Engineer: The target is a GNAT family N-acetyltransferase from Maribacter, possibly one domain of it: MWPDFPMDFVKLKNDSDGKHFGIFTNEKIVSCISVFIAGDSAQFRKLATQPEYQRKGYAALLIKHVIHICFQMQVKRIWCNARIDKTHFYENFGMTKTNEFFTKADLEFVVMERIL

The starting minibinder is: SDDDVALVEIRLKRDPRSGAAVLEVDLDGSERAARAARAIVRSAVRRGLRVRLHFRRDSREVLALIDTLRRQYSVRVDFNEEDGSVTVVVERR

Structure prediction before any mutation:
């Protein structure tokens, strides 16, 4: 089971510099995302949804909210490190693959971005 | 059932004077936001954090939450009459 949402952010070095969003049902956090803004660019990271709450649109809700916030803050580019097998999910939000591919922990990733 | 969710923004800050960690939370004034706030307060204060809740508006639900929190915690409340927002600072007694 996931730990409590606030304490996850306290345990991670440098996470205090980002914006963190969570979705709660009753007293339980079910999905989260972090976004880090530097200049006119924003990276989102740590998008996660508890297994029993997946496929209910919570991750989409979080990404749409992050895009909205970034647009209001005059951010010009959002990006993330996406697993190759998940790129279609991010494409639903106007993100496109870049030429930046890499492997980490035997998984393949591509940088995906959206120009706002 | 699952349509009753609250979206919450959380920021961890440090008090520049004491270095103590403060969890800042932005919420609307809905019932679902008040329920989320209660859970966040319980978790964070148990771990020694001060919590600053910022509600976009006062509401019956926010006022009820404040009353509930005062039973268990030290609570300070600031109502902003200009924009209708409410700041609630919660810490261990």

Analyst: Every structure and outcome here is computed, and none rests on a binding measurement.

Engineer: What does D2->E do in the binder?

Analyst: Computed binding stays about level. D2, in a loop, forms a salt bridge with target K56, while the longer glutamate finds no lasting partner. That bridge seems dispensable.

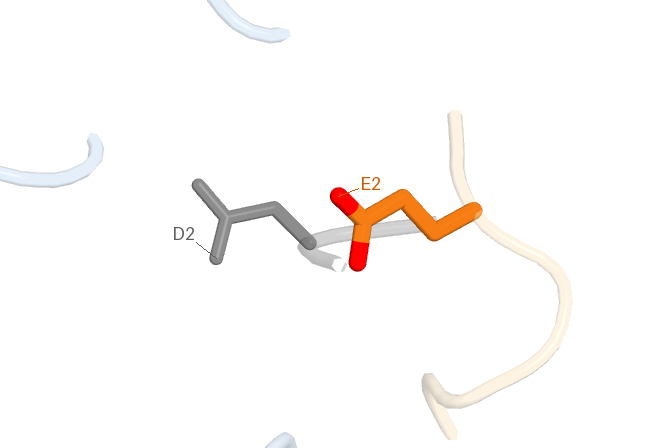
D2->E with the old binder overlaid on the new pose; close-ups show old side chains gray, new ones orange and target residues blue, though none is near enough here. These views use one predicted model apiece and draw its polar contacts as dashes; the text follows the consensus of the predictions, so the two can differ.

Engineer: And A6->V + R47->I?

Analyst: The pair is computed to be neutral, although the pose shifts. Position 6, on the binder's first strand, keeps its backbone hydrogen bond to target F24. On the first helix, R47 bridges to target D4 and lies against M7, whereas isoleucine meets P6. The parent sequence, our best so far, stays.

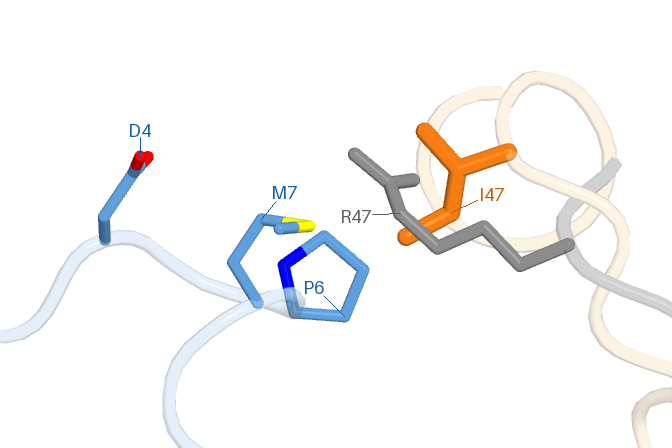
R47->I beside target D4, P6 and M7.

Engineer: What about L7->K + R35->E?

Analyst: This design is predicted to bind worse. L7 nestles against target L61, L62 and H65, and lysine retains only L61. R35 has no regular partner, while glutamate grazes target E27. A charge on a hydrophobic patch or two neighboring acids could each be responsible.

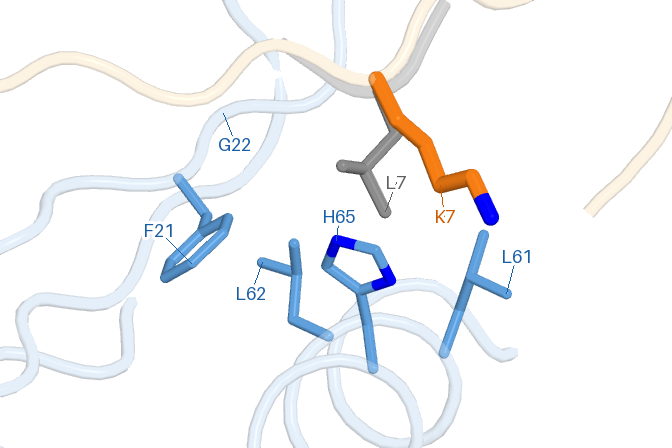
L7->K with target F21, G22, L61, L62 and H65.

Engineer: How does E9->S fare?

Analyst: Predicted binding hardly moves. Serine gives up the salt bridge to target K19 but still touches F21, and binder I10 gains contact with target H20. Neither this mutation nor any earlier one is kept.

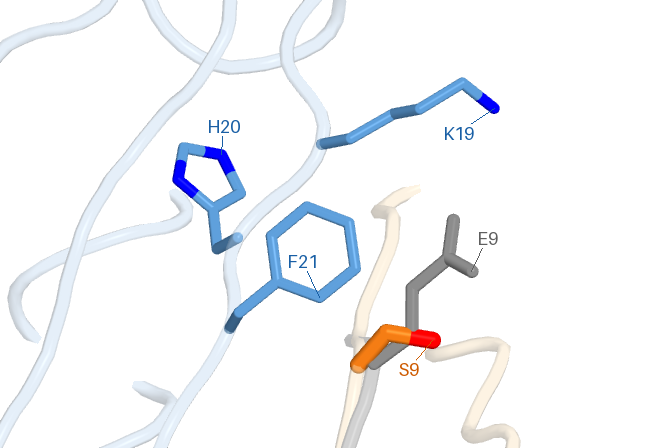
E9->S near target K19, H20 and F21.

Engineer: What happens with L12->R?

Analyst: Computed binding goes up, and this becomes the parent sequence. Like the leucine, arginine rests against target V10, but it also hydrogen-bonds to that residue's backbone. Binder L23 now reaches V10 too. A long side chain with a polar tip plausibly suits this target loop.

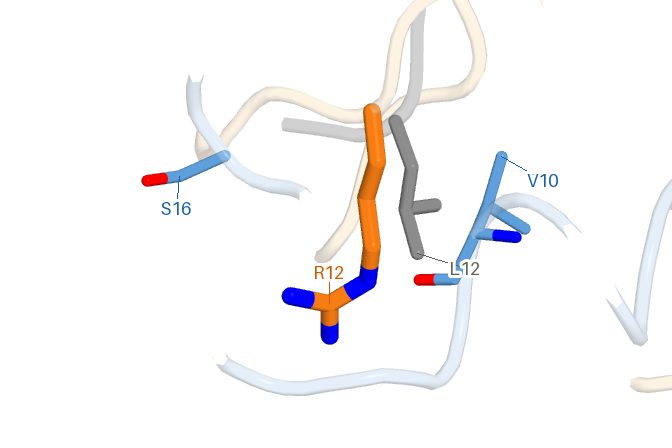
L12->R with target V10 and S16.

Engineer: And E9->Q on that parent?

Analyst: It is less likely to bind, by the model, so it is set aside. Glutamine keeps target F21 but loses both the salt bridge and the packing with K19. Serine shed that bridge harmlessly in the earlier parent, so the lost charge is an incomplete explanation.

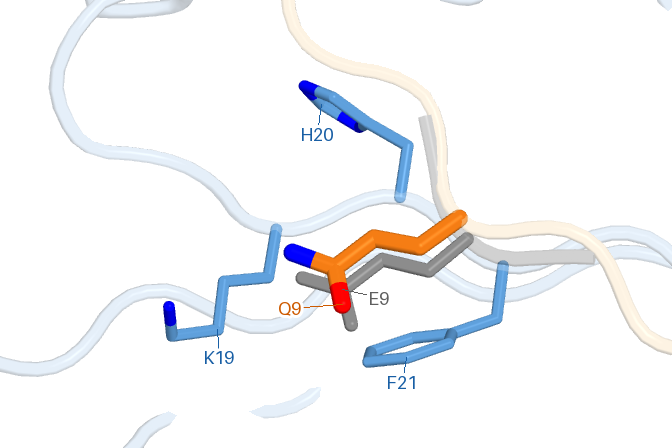
E9->Q beside target K19, H20 and F21.

Engineer: What comes of A36->I + I40->K?

Analyst: They are predicted to destabilize the complex severely. In the parent, both helix residues sit against target F24; after the mutations, the model cannot place the binder reliably. Crowding at 36 or a charge beside the aromatic ring might be the cause, but there are no dependable new contacts to inspect.

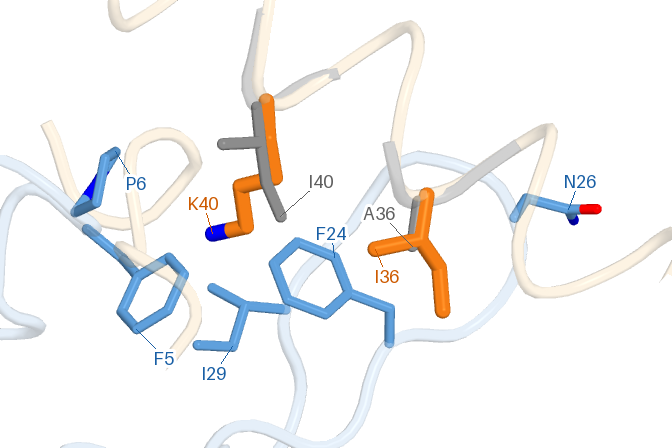
A36->I + I40->K overlaid on the parent's pose, with target F5, P6, F24, N26 and I29.

Engineer: What about L23->G in the binder?

Analyst: Computed binding goes down. This leucine on the second strand covers target P6 and V10, while glycine only brushes V10. Removing the side chain probably sacrifices hydrophobic burial and may loosen the strand, so L23 stays.

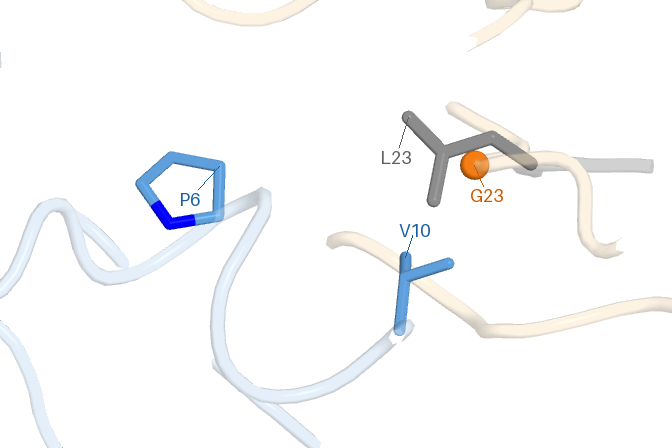
L23->G with target P6 and V10.

Engineer: And E9->Q + R11->E?

Analyst: This design is predicted to bind better and becomes the parent sequence. R11 holds a positive charge close to target K19, whereas E11 lies along that lysine and forms a salt bridge. Q9 keeps F21. Since E9->Q alone is unfavorable on the same parent, the gain points to R11->E, probably through turning repulsion into attraction. Binder R12 loses its hydrogen bond to target V10, so that bond appears optional.

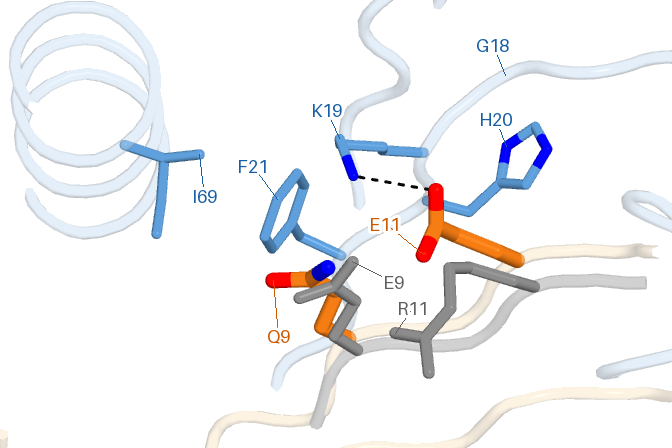
E9->Q + R11->E with target G18, K19, H20, F21 and I69.

Engineer: How about L7->I + R35->P?

Analyst: The pair is computed to be favorable, and both mutations carry forward. In this parent L7 touches only target H65, while isoleucine reaches L61 as well, and its branched shape suits a strand. On the helix, proline trades arginine's hydrogen bond to target N26 for close contact with N26 and E27. Either change could supply the gain.

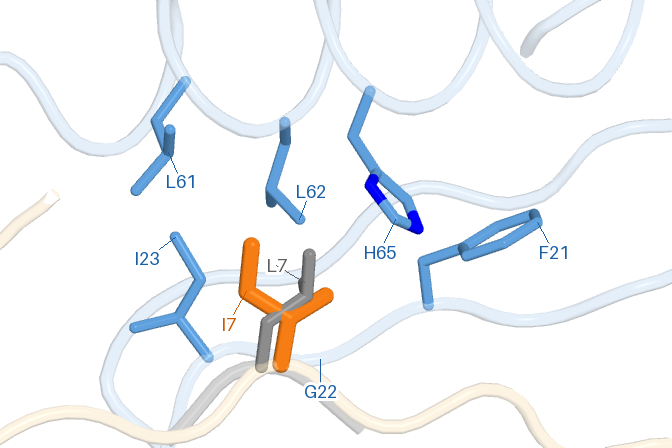
L7->I among target F21, G22, I23, L61, L62 and H65.

Engineer: What does I10->V do?

Analyst: Computed binding is essentially unchanged, and the parent stands. The backbone hydrogen bond to target H20 survives, while the side chain's contacts move from H20 to F5 and F9. Either branched residue seems to support the strand pairing.

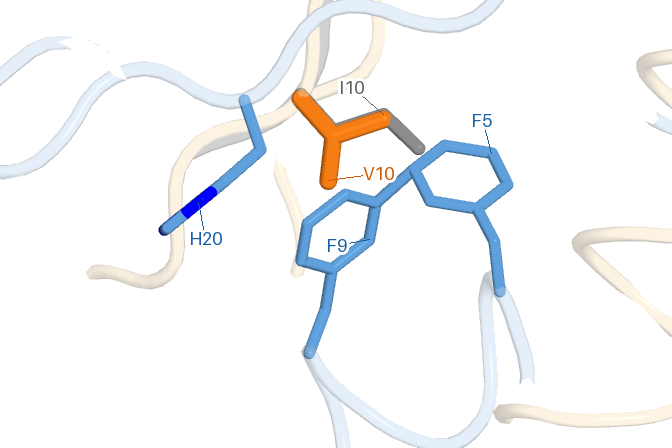
I10->V with target F5, F9 and H20.

Engineer: And E11->Q + A36->V?

Analyst: The design is far less likely to bind, by the model. Q11 replaces the salt bridge to target K19 with a hydrogen bond, also bonding to the D17 backbone and touching G18. V36 still meets target F24, but the helix loses contacts with N26 and E27, including binder R38's salt bridge. Lost charge pairing and extra bulk under the helix are both plausible causes.

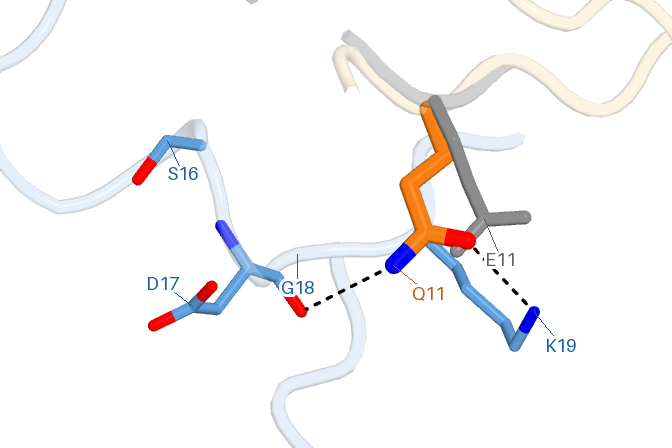
E11->Q beside target S16, D17, G18 and K19.

Engineer: What about I10->V + V51->A?

Analyst: They are predicted to leave binding much as it is. The valine at 10 keeps the backbone bond to target H20 and here leans on F5 and P6. Position 51, on the third strand, does not engage the target with either side chain.

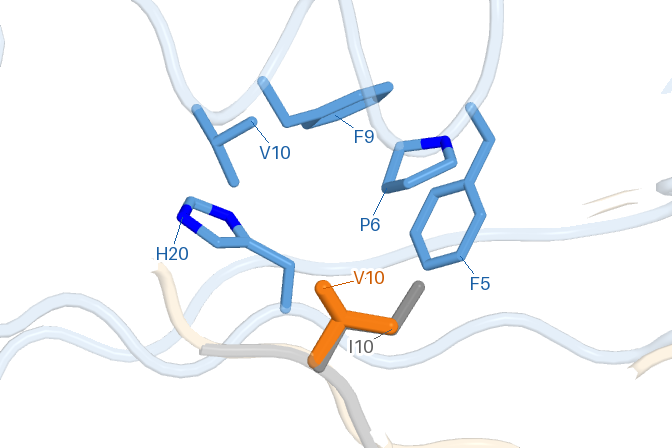
I10->V with target F5, P6, F9, V10 and H20.

Engineer: And I10->V + Q72->R?

Analyst: The computed effect is neutral again, so the parent is unchanged. The new valine touches target F5, P6 and H20, with the backbone bond intact. On the second helix, neither glutamine nor arginine at 72 finds a consistent partner.

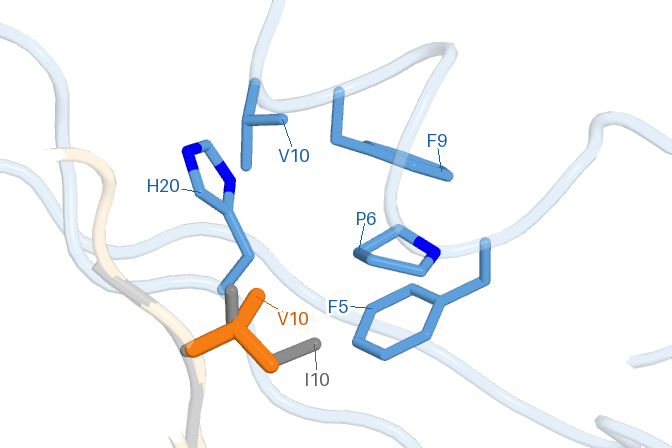
I10->V near target F5, P6, F9, V10 and H20.

Engineer: How does P35->H + R47->V fare?

Analyst: Computed binding drops steeply. Proline fits against target N26 and E27, whereas histidine only skims E27. Valine at 47 preserves arginine's contact with target M7. The visible loss is at 35, though the two mutations cannot be separated.

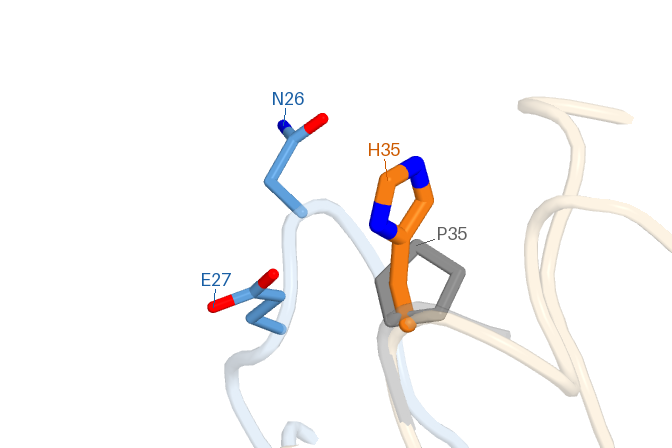
P35->H with target N26 and E27.

Engineer: What happens with A6->K + R12->E?

Analyst: The pair is computed to be strongly unfavorable. K6 retains the backbone bond to target F24. Binder R12 rests against target L12, while glutamate makes only glancing contact with L12 and S16. Weaker packing may contribute, but these modest changes do not fully explain so large a fall.

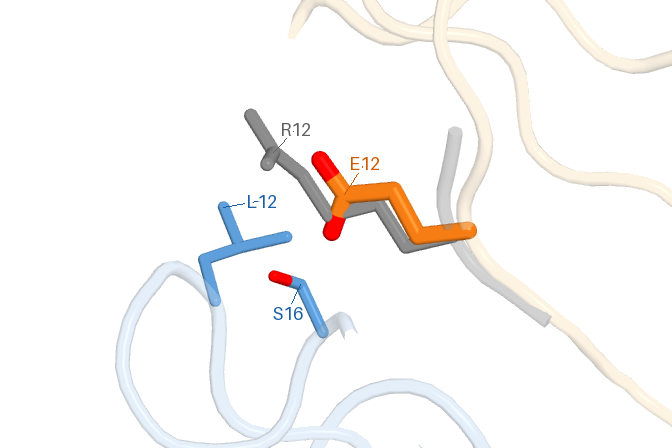
R12->E near target L12 and S16.

Engineer: And E11->Q + I40->Q?

Analyst: This design is predicted to bind much worse. Q11 again offers target K19 a hydrogen bond in place of a salt bridge, and Q40 leaves target F24 for P6. Both designs containing E11->Q fare badly, but each also alters a residue against F24, so the blame remains uncertain.

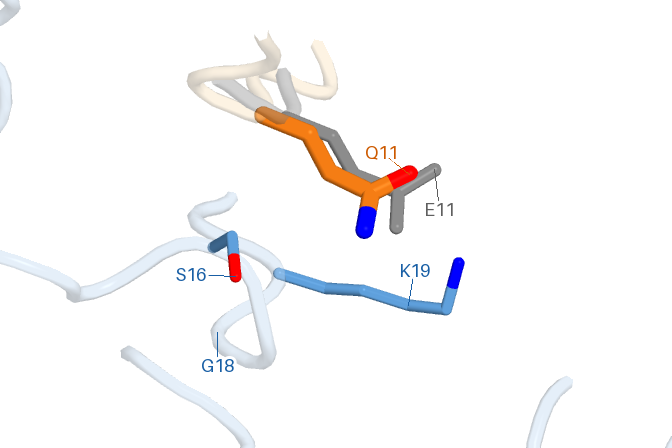
E11->Q with target S16, G18 and K19.

Engineer: What does V5->I do?

Analyst: It makes no real difference to predicted binding and is not kept. V5, in the loop before the first strand, touches target I23, F24 and Y58. Isoleucine holds on to I23 and Y58, so the added bulk seems tolerated without helping.

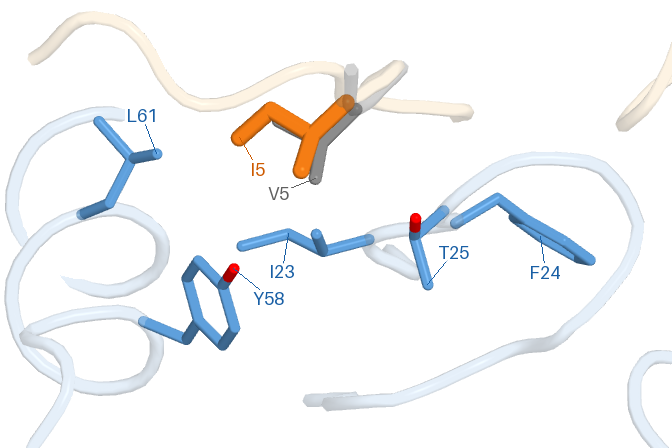
V5->I among target I23, F24, T25, Y58 and L61.

Engineer: Which design comes out best overall?

Analyst: The one carrying L7->I + E9->Q + R11->E + L12->R + R35->P. It is predicted to bind far better than the start, with a confidently modelled interface. Its sequence is: SDDDVAIVQIERKRDPRSGAAVLEVDLDGSERAAPAARAIVRSAVRRGLRVRLHFRRDSREVLALIDTLRRQYSVRVDFNEEDGSVTVVVERR

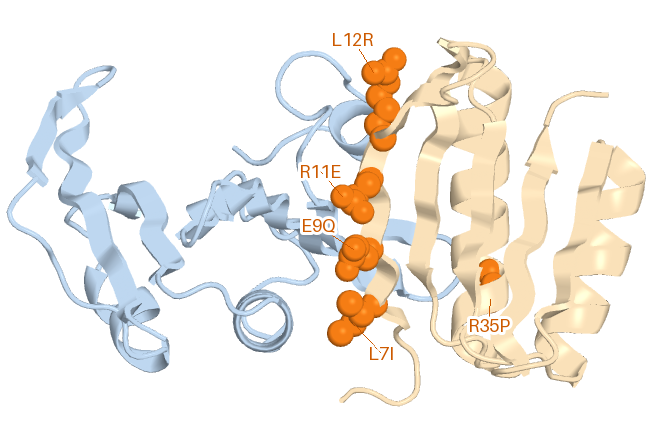
The final complex, with the target pale blue, the binder pale orange and side chains that differ from the start as orange spheres.

Engineer: What does this target want from a binder?

Analyst: The predictions favor a strand paired with the target's own, with backbone hydrogen bonds from binder positions 6, 8 and 10 to target F24, G22 and H20. Along it, they favor valine or isoleucine at 5 and 10, a hydrophobic residue at 7 facing target L61 and H65, an acid at 11 opposite target K19, and arginine at 12. Binder L23 supplies hydrophobic cover for target V10.

On the helix, the favored arrangement has small A36 and hydrophobic I40 against target F24, compact P35 beside N26, and R38 and R42 pairing with target E27.

The predictions argue against a positive charge at 11 and against stripping the side chain from 23. They also caution against lysine at 7, histidine at 35, more bulk at 36, polar residues at 40, glutamine at 11 and an acid at 12, though each of those appears only alongside another mutation.